# Designing a minibinder for Roundabout homolog 1

The target is human Roundabout homolog 1.

Target sequence: PPVIRQGPVNQTVAVDGTFVLSCVATGSPVPTILWRKDGVLVSTQDSRIKQLENGVLQIRYAKLGDTGRYTCIASTPSGEATWSAYIEVQAG

Starting binder: SGPVYSPDMMRALQYQQALIAMVIEGESDAAVDALIAEQVKVLKKLTKKELAEYIEALEAAKDYFKGDKGLANLVKKIIKAVKKVKGD

Predicted starting complex, target first:
């Protein structure tokens, strides 16, 4: 079963800023990483939001609506683990 | 929800997240190294147990970042910095 060794951390970011979330897990095989925001799978159809192959979630041109609880889900065929952090986007 | 990080560990990881963003955006090696130097000031406040756990997490991060030269190099630099602080 996967174990998250380092999850996302709480961050305060400015509107229009760029932030990233990373998640590192151990398991066999190396766990896959997915992201949810406030319980809903993060969509990468918005060009500001990219999930990189290494599992990093990058958000550019941050908006007030990007504020919320982000959850890393680390999965293998044998199970999954989760880790959450709160991101606050503030007008400067 | 994840485990509770100490305030200093939280700050060290916040530096790490900023460093990852810098590397992805192609910031200069000099800018990256300067921010690592600021992270080191926080690393010096961590307990030996926290430093050891951070090294273990960074070693695991190699599996995720090995396909990205910039991020792989960043992880190696941070591991070197943490080991130097722990061994000092």
């Amino acid at each position: 079963p996967p174990v998250i060794r380092q999850g996302p951390v709480n961050q305060t970011v400015a509107v229009d800023g760029t932030f990233v979330l990373s998640c590192v897990a151990t398991g066999s095989p190396v766990p896959t990483i997915l992201w949810r925001k406030d319980g809903v799978l993060v969509s990468t159809q918005d060009s500001r939001i990219k999930q990189l192959e290494n599992g990093v979630l990058q958000i550019r041109y941050a908006k007030l609506g990007d504020t919320g609880r982000y959850t890393c889900i680390a999965s293998t065929p044998s199970g999954e683990a989760t880790w959450s952090a709160y991101i606050e986007v503030q007008a400067g | 929800s994840g485990p509770v990080y100490s305030p200093d560990m939280m700050r060290a990881l916040q530096y790490q997240q900023a460093l990852i963003a810098m590397v992805i955006e192609g910031e200069s090696d000099a800018a990256v190294d300067a921010l690592i130097a600021e992270q080191v000031k926080v690393l010096k406040k961590l307990t030996k147990k926290e430093l050891a756990e951070y090294i273990e997490a960074l070693e695991a991060a190699k599996d995720y970042f090995k396909g990205d030269k910039g991020l792989a190099n960043l992880v190696k630099k941070i591991i070197k910095a943490v080991k130097k602080v722990k061994g000092d």

All structures and binding outcomes here are computed predictions, not measurements.

## Round 1: D29E

Problem: Binder Asp29, in helix 2, makes no steady target contact. What is the predicted consequence of D29E?

Solution: Probably no change in engagement. Glu29 keeps the charge and also stays off the target. The starting design remains the template.

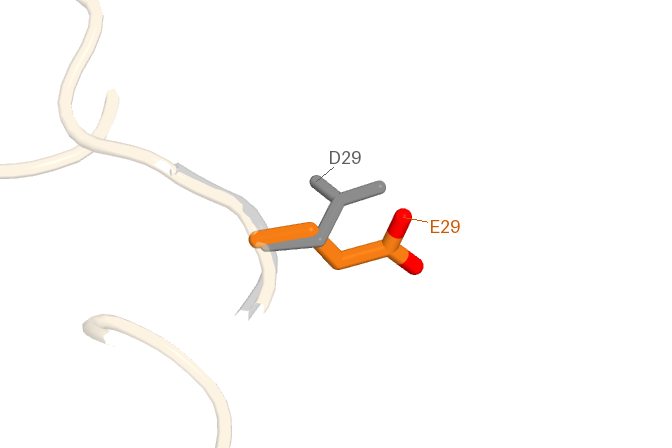
D29E, with no target residue near enough to draw; in all close-ups, old side chains are gray, new ones orange and target residues blue. Only one of the repeated predictions is pictured each time, with dashes for its possible hydrogen bonds; the description keeps to bonds found in a majority of the models.

## Round 2: I20A + L71M

Problem: Binder Ile20, in helix 1, rests against target Val20 and Val56, while Leu71, in helix 4, grazes target Asn54. Does I20A + L71M leave binding intact?

Solution: No, predicted binding is severely impaired, and the variant finds no reliable docking position. Alanine may leave a gap over the two valines, though Met71 could share the blame. The template stays.

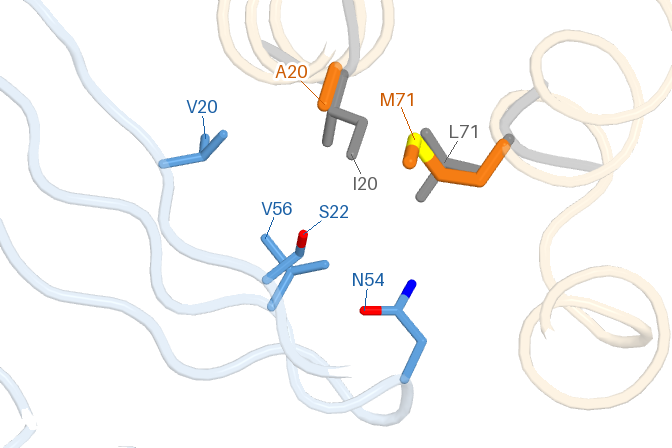
I20A + L71M, overlaid on the earlier pose, with target Val20, Ser22, Asn54 and Val56.

## Round 3: Q17R + E25M

Problem: In binder helix 1, Gln17 hydrogen-bonds to target Ser22, and Glu25 lies against and hydrogen-bonds to target Thr18. Is Q17R + E25M positive, negative or null for predicted affinity?

Solution: Strongly negative, most likely, so neither change is kept. The modelled placement is too uncertain to read contacts from. Arginine may be too long for its site, and methionine is a poor hydrogen-bond partner.

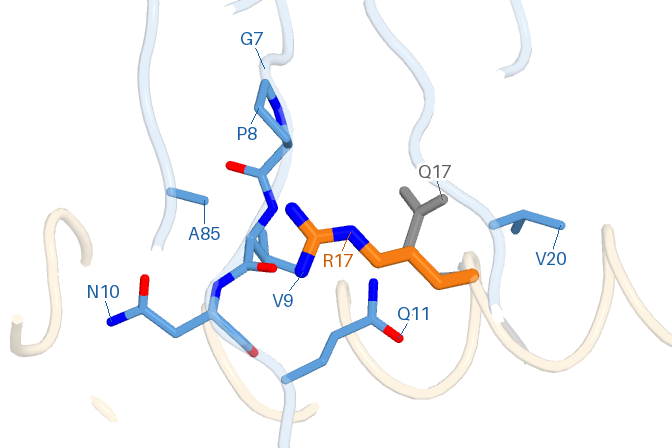
Q17R, overlaid on the earlier pose, near target Val9, Asn10, Gln11 and Val20.

## Round 4: Y5F + D68N

Problem: Binder Tyr5, in the opening loop, contacts target Val9 and Trp83, and loop residue Asp68 brushes target Asn54. Does Y5F + D68N bind more tightly than the template?

Solution: No, predicted binding is essentially unchanged. Phe5 loses Val9 but still meets Trp83, and Asn68 remains marginal. The tyrosine hydroxyl seems dispensable here. The template stays.

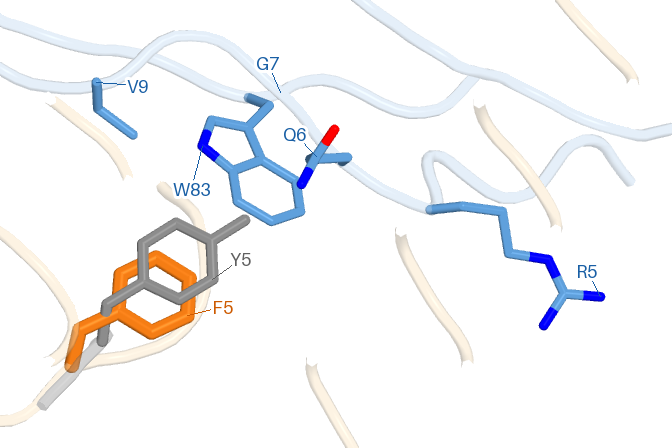
Y5F with target Arg5, Gln6, Gly7, Val9 and Trp83.

## Round 5: A21L + A57I

Problem: Binder Ala21, in helix 1, touches target Val20, and Ala57, in helix 3, touches target Arg5. Could A21L + A57I boost binding?

Solution: Yes, it is predicted to, and this variant becomes the template. Leu21 covers target Thr18 as well as Val20. Ile57 settles against target Gln6, while binder Ala60 takes over at Arg5. Larger nonpolar side chains probably fill space the alanines leave open, although neither change can be credited alone.

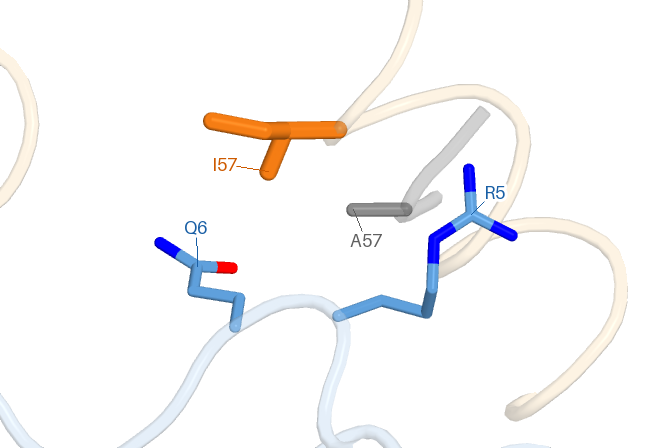
A57I beside target Arg5 and Gln6.

## Round 6: L13Q

Problem: Binder Leu13, in helix 1, now leans on target Val9, having lost its contact with target Gln6 in the previous round. Does L13Q leave binding unchanged?

Solution: No, predicted binding goes up. Gln13 keeps the Val9 contact and adds a hydrogen bond to Gln6. Its carbon stem and amide tip seem to suit this half nonpolar, half polar spot. L13Q joins the template.

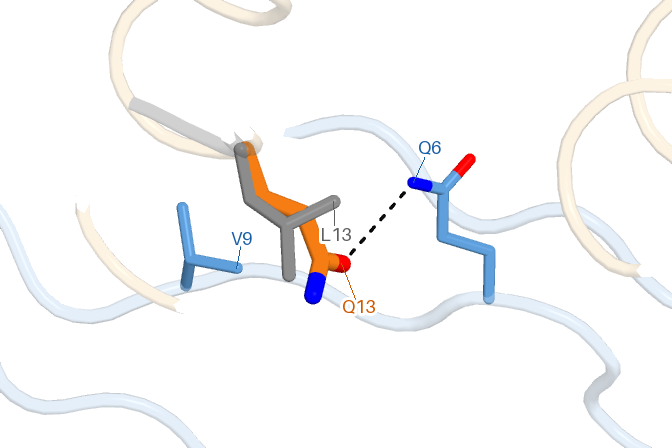
L13Q with target Gln6 and Val9.

## Round 7: Q13N

Problem: Binder Gln13 bridges target Gln6 and Val9. How is Q13N predicted to affect engagement?

Solution: Probably much weaker engagement. Asn13 still hydrogen-bonds to Gln6, but both it and binder Met10 lose Val9. One carbon shorter, asparagine apparently cannot reach both partners. Gln13 stays.

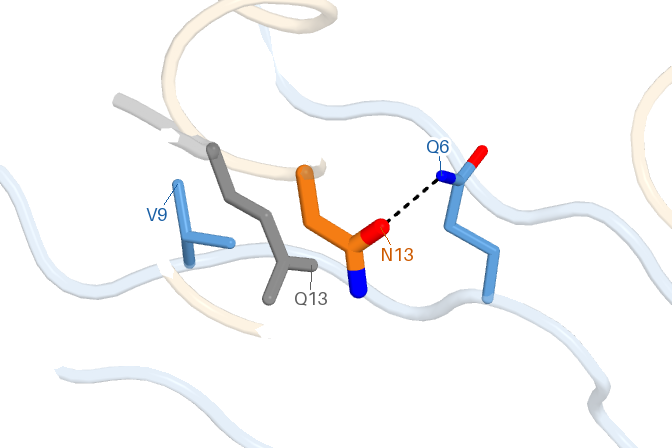
Q13N with target Gln6 and Val9.

## Round 8: Y64H

Problem: Binder Tyr64, in helix 3, lies on target Val24, Ala25 and Asn54 and hydrogen-bonds to the Asn54 backbone. Does Y64H leave binding intact?

Solution: Yes, it is predicted to be essentially untouched. His64 keeps Val24 and the backbone bond, and adds a bond to the target's Cys23 backbone. That may offset the smaller ring's reduced packing. The template keeps Tyr64.

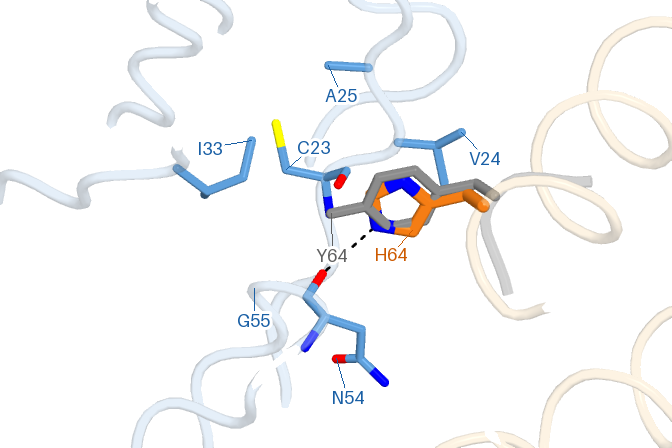
Y64H near target Cys23, Val24, Ala25 and Asn54.

## Round 9: A30K + Y64H

Problem: Binder Ala30, in helix 2, has no lasting target contact, while Tyr64 covers target Val24, Ala25 and Asn54. How does A30K + Y64H rate for predicted affinity?

Solution: Null, most likely. His64 repeats its previous contacts, and Lys30 stays clear of the target, which probably explains why the added charge matters little. Neither change is kept.

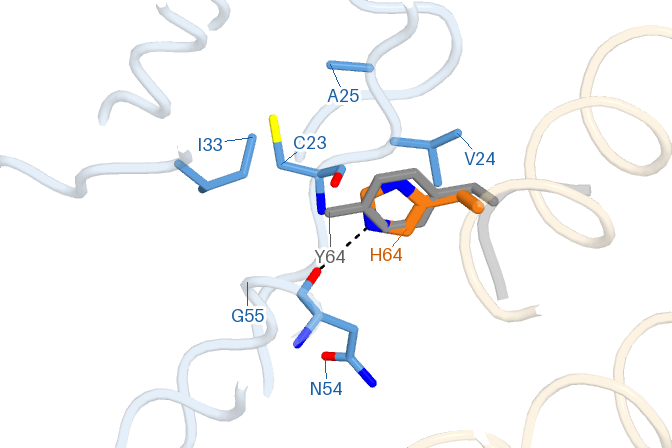
Y64H, in the double variant, near target Cys23, Val24, Ala25 and Asn54.

## Round 10: Y5T + Q17N

Problem: Binder Tyr5 rests on target Trp83. Binder Gln17 touches target Val9 and Gln11 and hydrogen-bonds to both the side chain and backbone of Ser22. Does Y5T + Q17N bind more tightly than the template?

Solution: No, predicted binding is weaker. Thr5 leaves the target. Asn17 shifts to target Val20 and keeps only the side-chain bond to Ser22. Either loss of reach could be responsible, and the template stays.

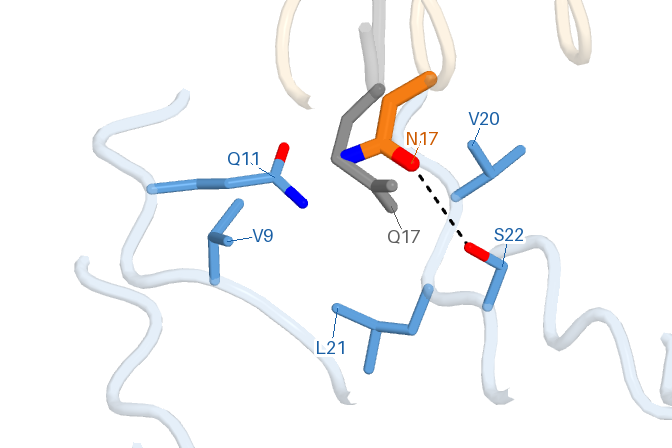
Q17N with target Val9, Gln11, Val20, Leu21 and Ser22.

## Round 11: S1D + Q14L

Problem: Binder Ser1, at the chain's start, hydrogen-bonds to the backbone of target Ser84, and Gln14, in helix 1, to that of target Asn10. Could S1D + Q14L strengthen binding?

Solution: No, it is predicted to reduce binding sharply, and both changes are dropped. Asp1 bonds to Ser84 and forms a salt bridge with target Arg69. Leu14 touches target Val9 but cannot replace the amide's hydrogen bond, and binder Gln17 loses both bonds to Ser22. These losses may outweigh the new charge pair.

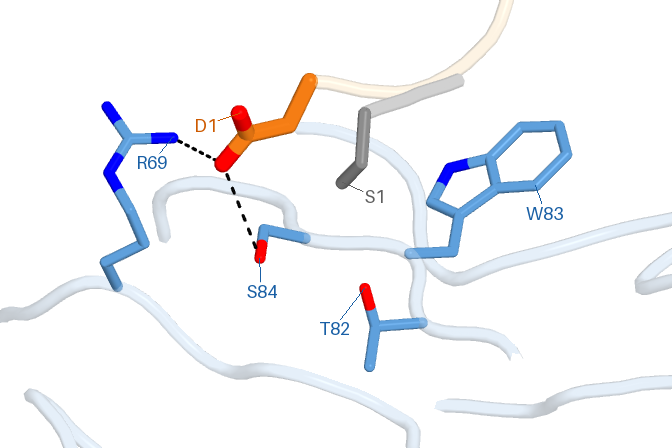
S1D with target Arg69, Thr82, Trp83 and Ser84.

## Round 12: Y5N

Problem: Binder Tyr5 sits against target Trp83. Does Y5N leave binding unchanged?

Solution: No, predicted binding falls steeply. Asn5 only skims Trp83, and binder Met10 and Gln13 both lose target Val9. A small amide is probably a poor substitute for a broad ring against tryptophan. Tyr5 stays.

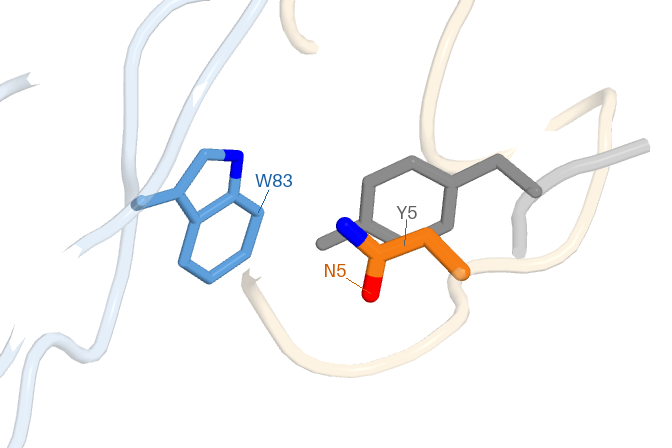
Y5N beside target Trp83.

## Round 13: Y5H

Problem: The template again has Tyr5 against target Trp83. What is Y5H expected to do to engagement?

Solution: Probably weaken it greatly, so the template stays. His5 still contacts Trp83, so that contact alone does not explain the result. Binder Met10 and Gln13 again lose target Val9. Since the Phe5 variant holds level, a larger, less polar ring may help seat this end of the binder.

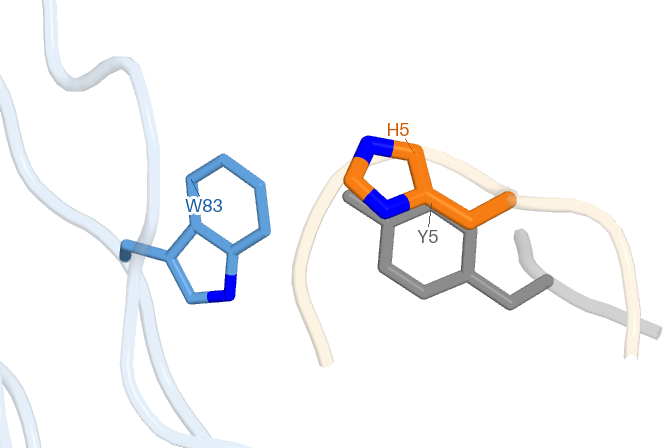
Y5H beside target Trp83.

## Round 14: Q16F + E56Q

Problem: Binder Gln16, in helix 1, hydrogen-bonds to target Gln6, and Glu56, in helix 3, just reaches target Arg5. Does binding survive Q16F + E56Q?

Solution: No, it is predicted to suffer badly. Phe16 presses on Gln6 without a hydrogen bond, and binder Gln13 loses both Gln6 and Val9. Gln56 remains marginal at Arg5. The ring may disrupt the polar pairing, though removing the negative charge could also contribute. Neither change is kept.

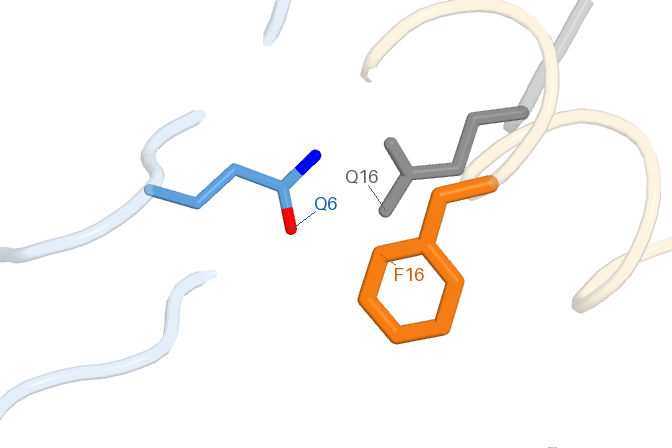
Q16F beside target Gln6.

## Round 15: M10Y

Problem: Binder Met10, in helix 1, nestles against target Val9. Is M10Y positive, negative or null for predicted affinity?

Solution: Very negative, most likely. Tyr10 hardly reaches Val9, binder Gln13 loses it too, and binder Gln17 loses its bond to the target's Ser22 backbone. Flexible methionine probably fits where a rigid ring does not, and it stays.

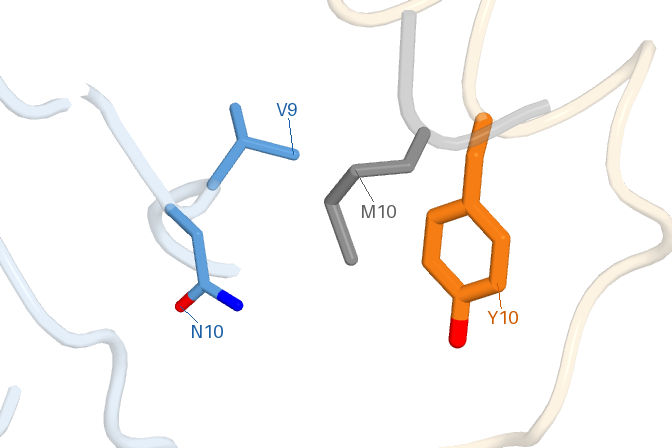
M10Y with target Val9 and Asn10.

## Round 16: L35K

Problem: Binder Leu35, in helix 2, has no consistent target contact. Does L35K bind more tightly than the template?

Solution: No, predicted binding is about the same. Lys35 is likewise away from the interface, and the template stays.

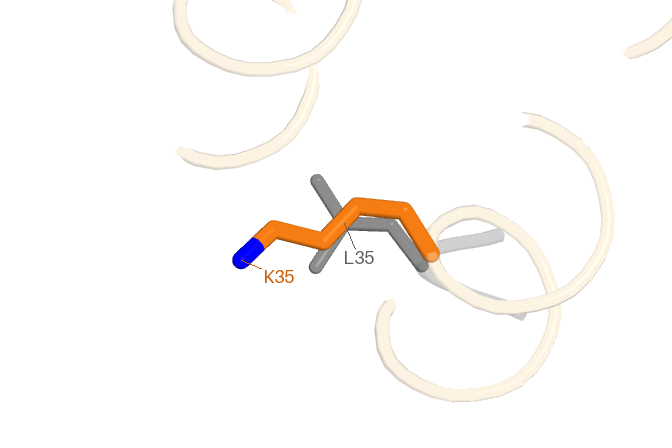
L35K, with no target residue close enough to draw.

## The resulting design

The best design is the round 6 template, carrying L13Q + A21L + A57I. It is predicted to bind far better than the starting design, with a confidently modelled interface.

Final sequence: SGPVYSPDMMRAQQYQQALILMVIEGESDAAVDALIAEQVKVLKKLTKKELAEYIEILEAAKDYFKGDKGLANLVKKIIKAVKKVKGD

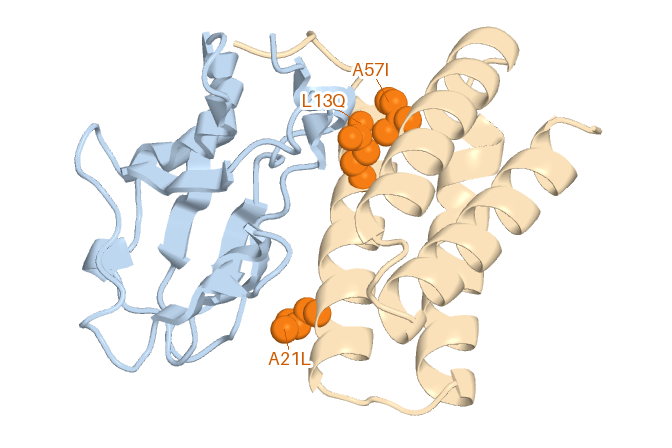
The final complex, with the target pale blue, the binder pale orange and the changed side chains as orange spheres.

## What this target wants from a binder

Along binder helix 1, the predictions favor flexible Met10 against target Val9, and glutamine at position 13 to span Val9 and Gln6. They also favor keeping Gln14, Gln16 and Gln17, which hydrogen-bond to target Asn10, Gln6 and Ser22, although these are only changed in pairs. Farther along, nonpolar Ile20, Leu21 and Ile24 cover target Val20, Thr18 and Leu52.

Elsewhere, the predictions favor tyrosine or phenylalanine at binder position 5, beside Pro3 on target Trp83. In helix 3, Ile57 meets target Gln6, while Tyr64 and Phe65 cover target Val24 and Asn54. Histidine does about as well at position 64.

The predictions argue against asparagine or histidine at binder position 5, tyrosine at 10 and asparagine at 13, and more tentatively against shrinking Ile20 or replacing the other interface glutamines. New salt bridges appear in several variants predicted to be weaker, so they seem a poor trade for the packing around target Val9. The changes tried in helix 2 make little predicted difference.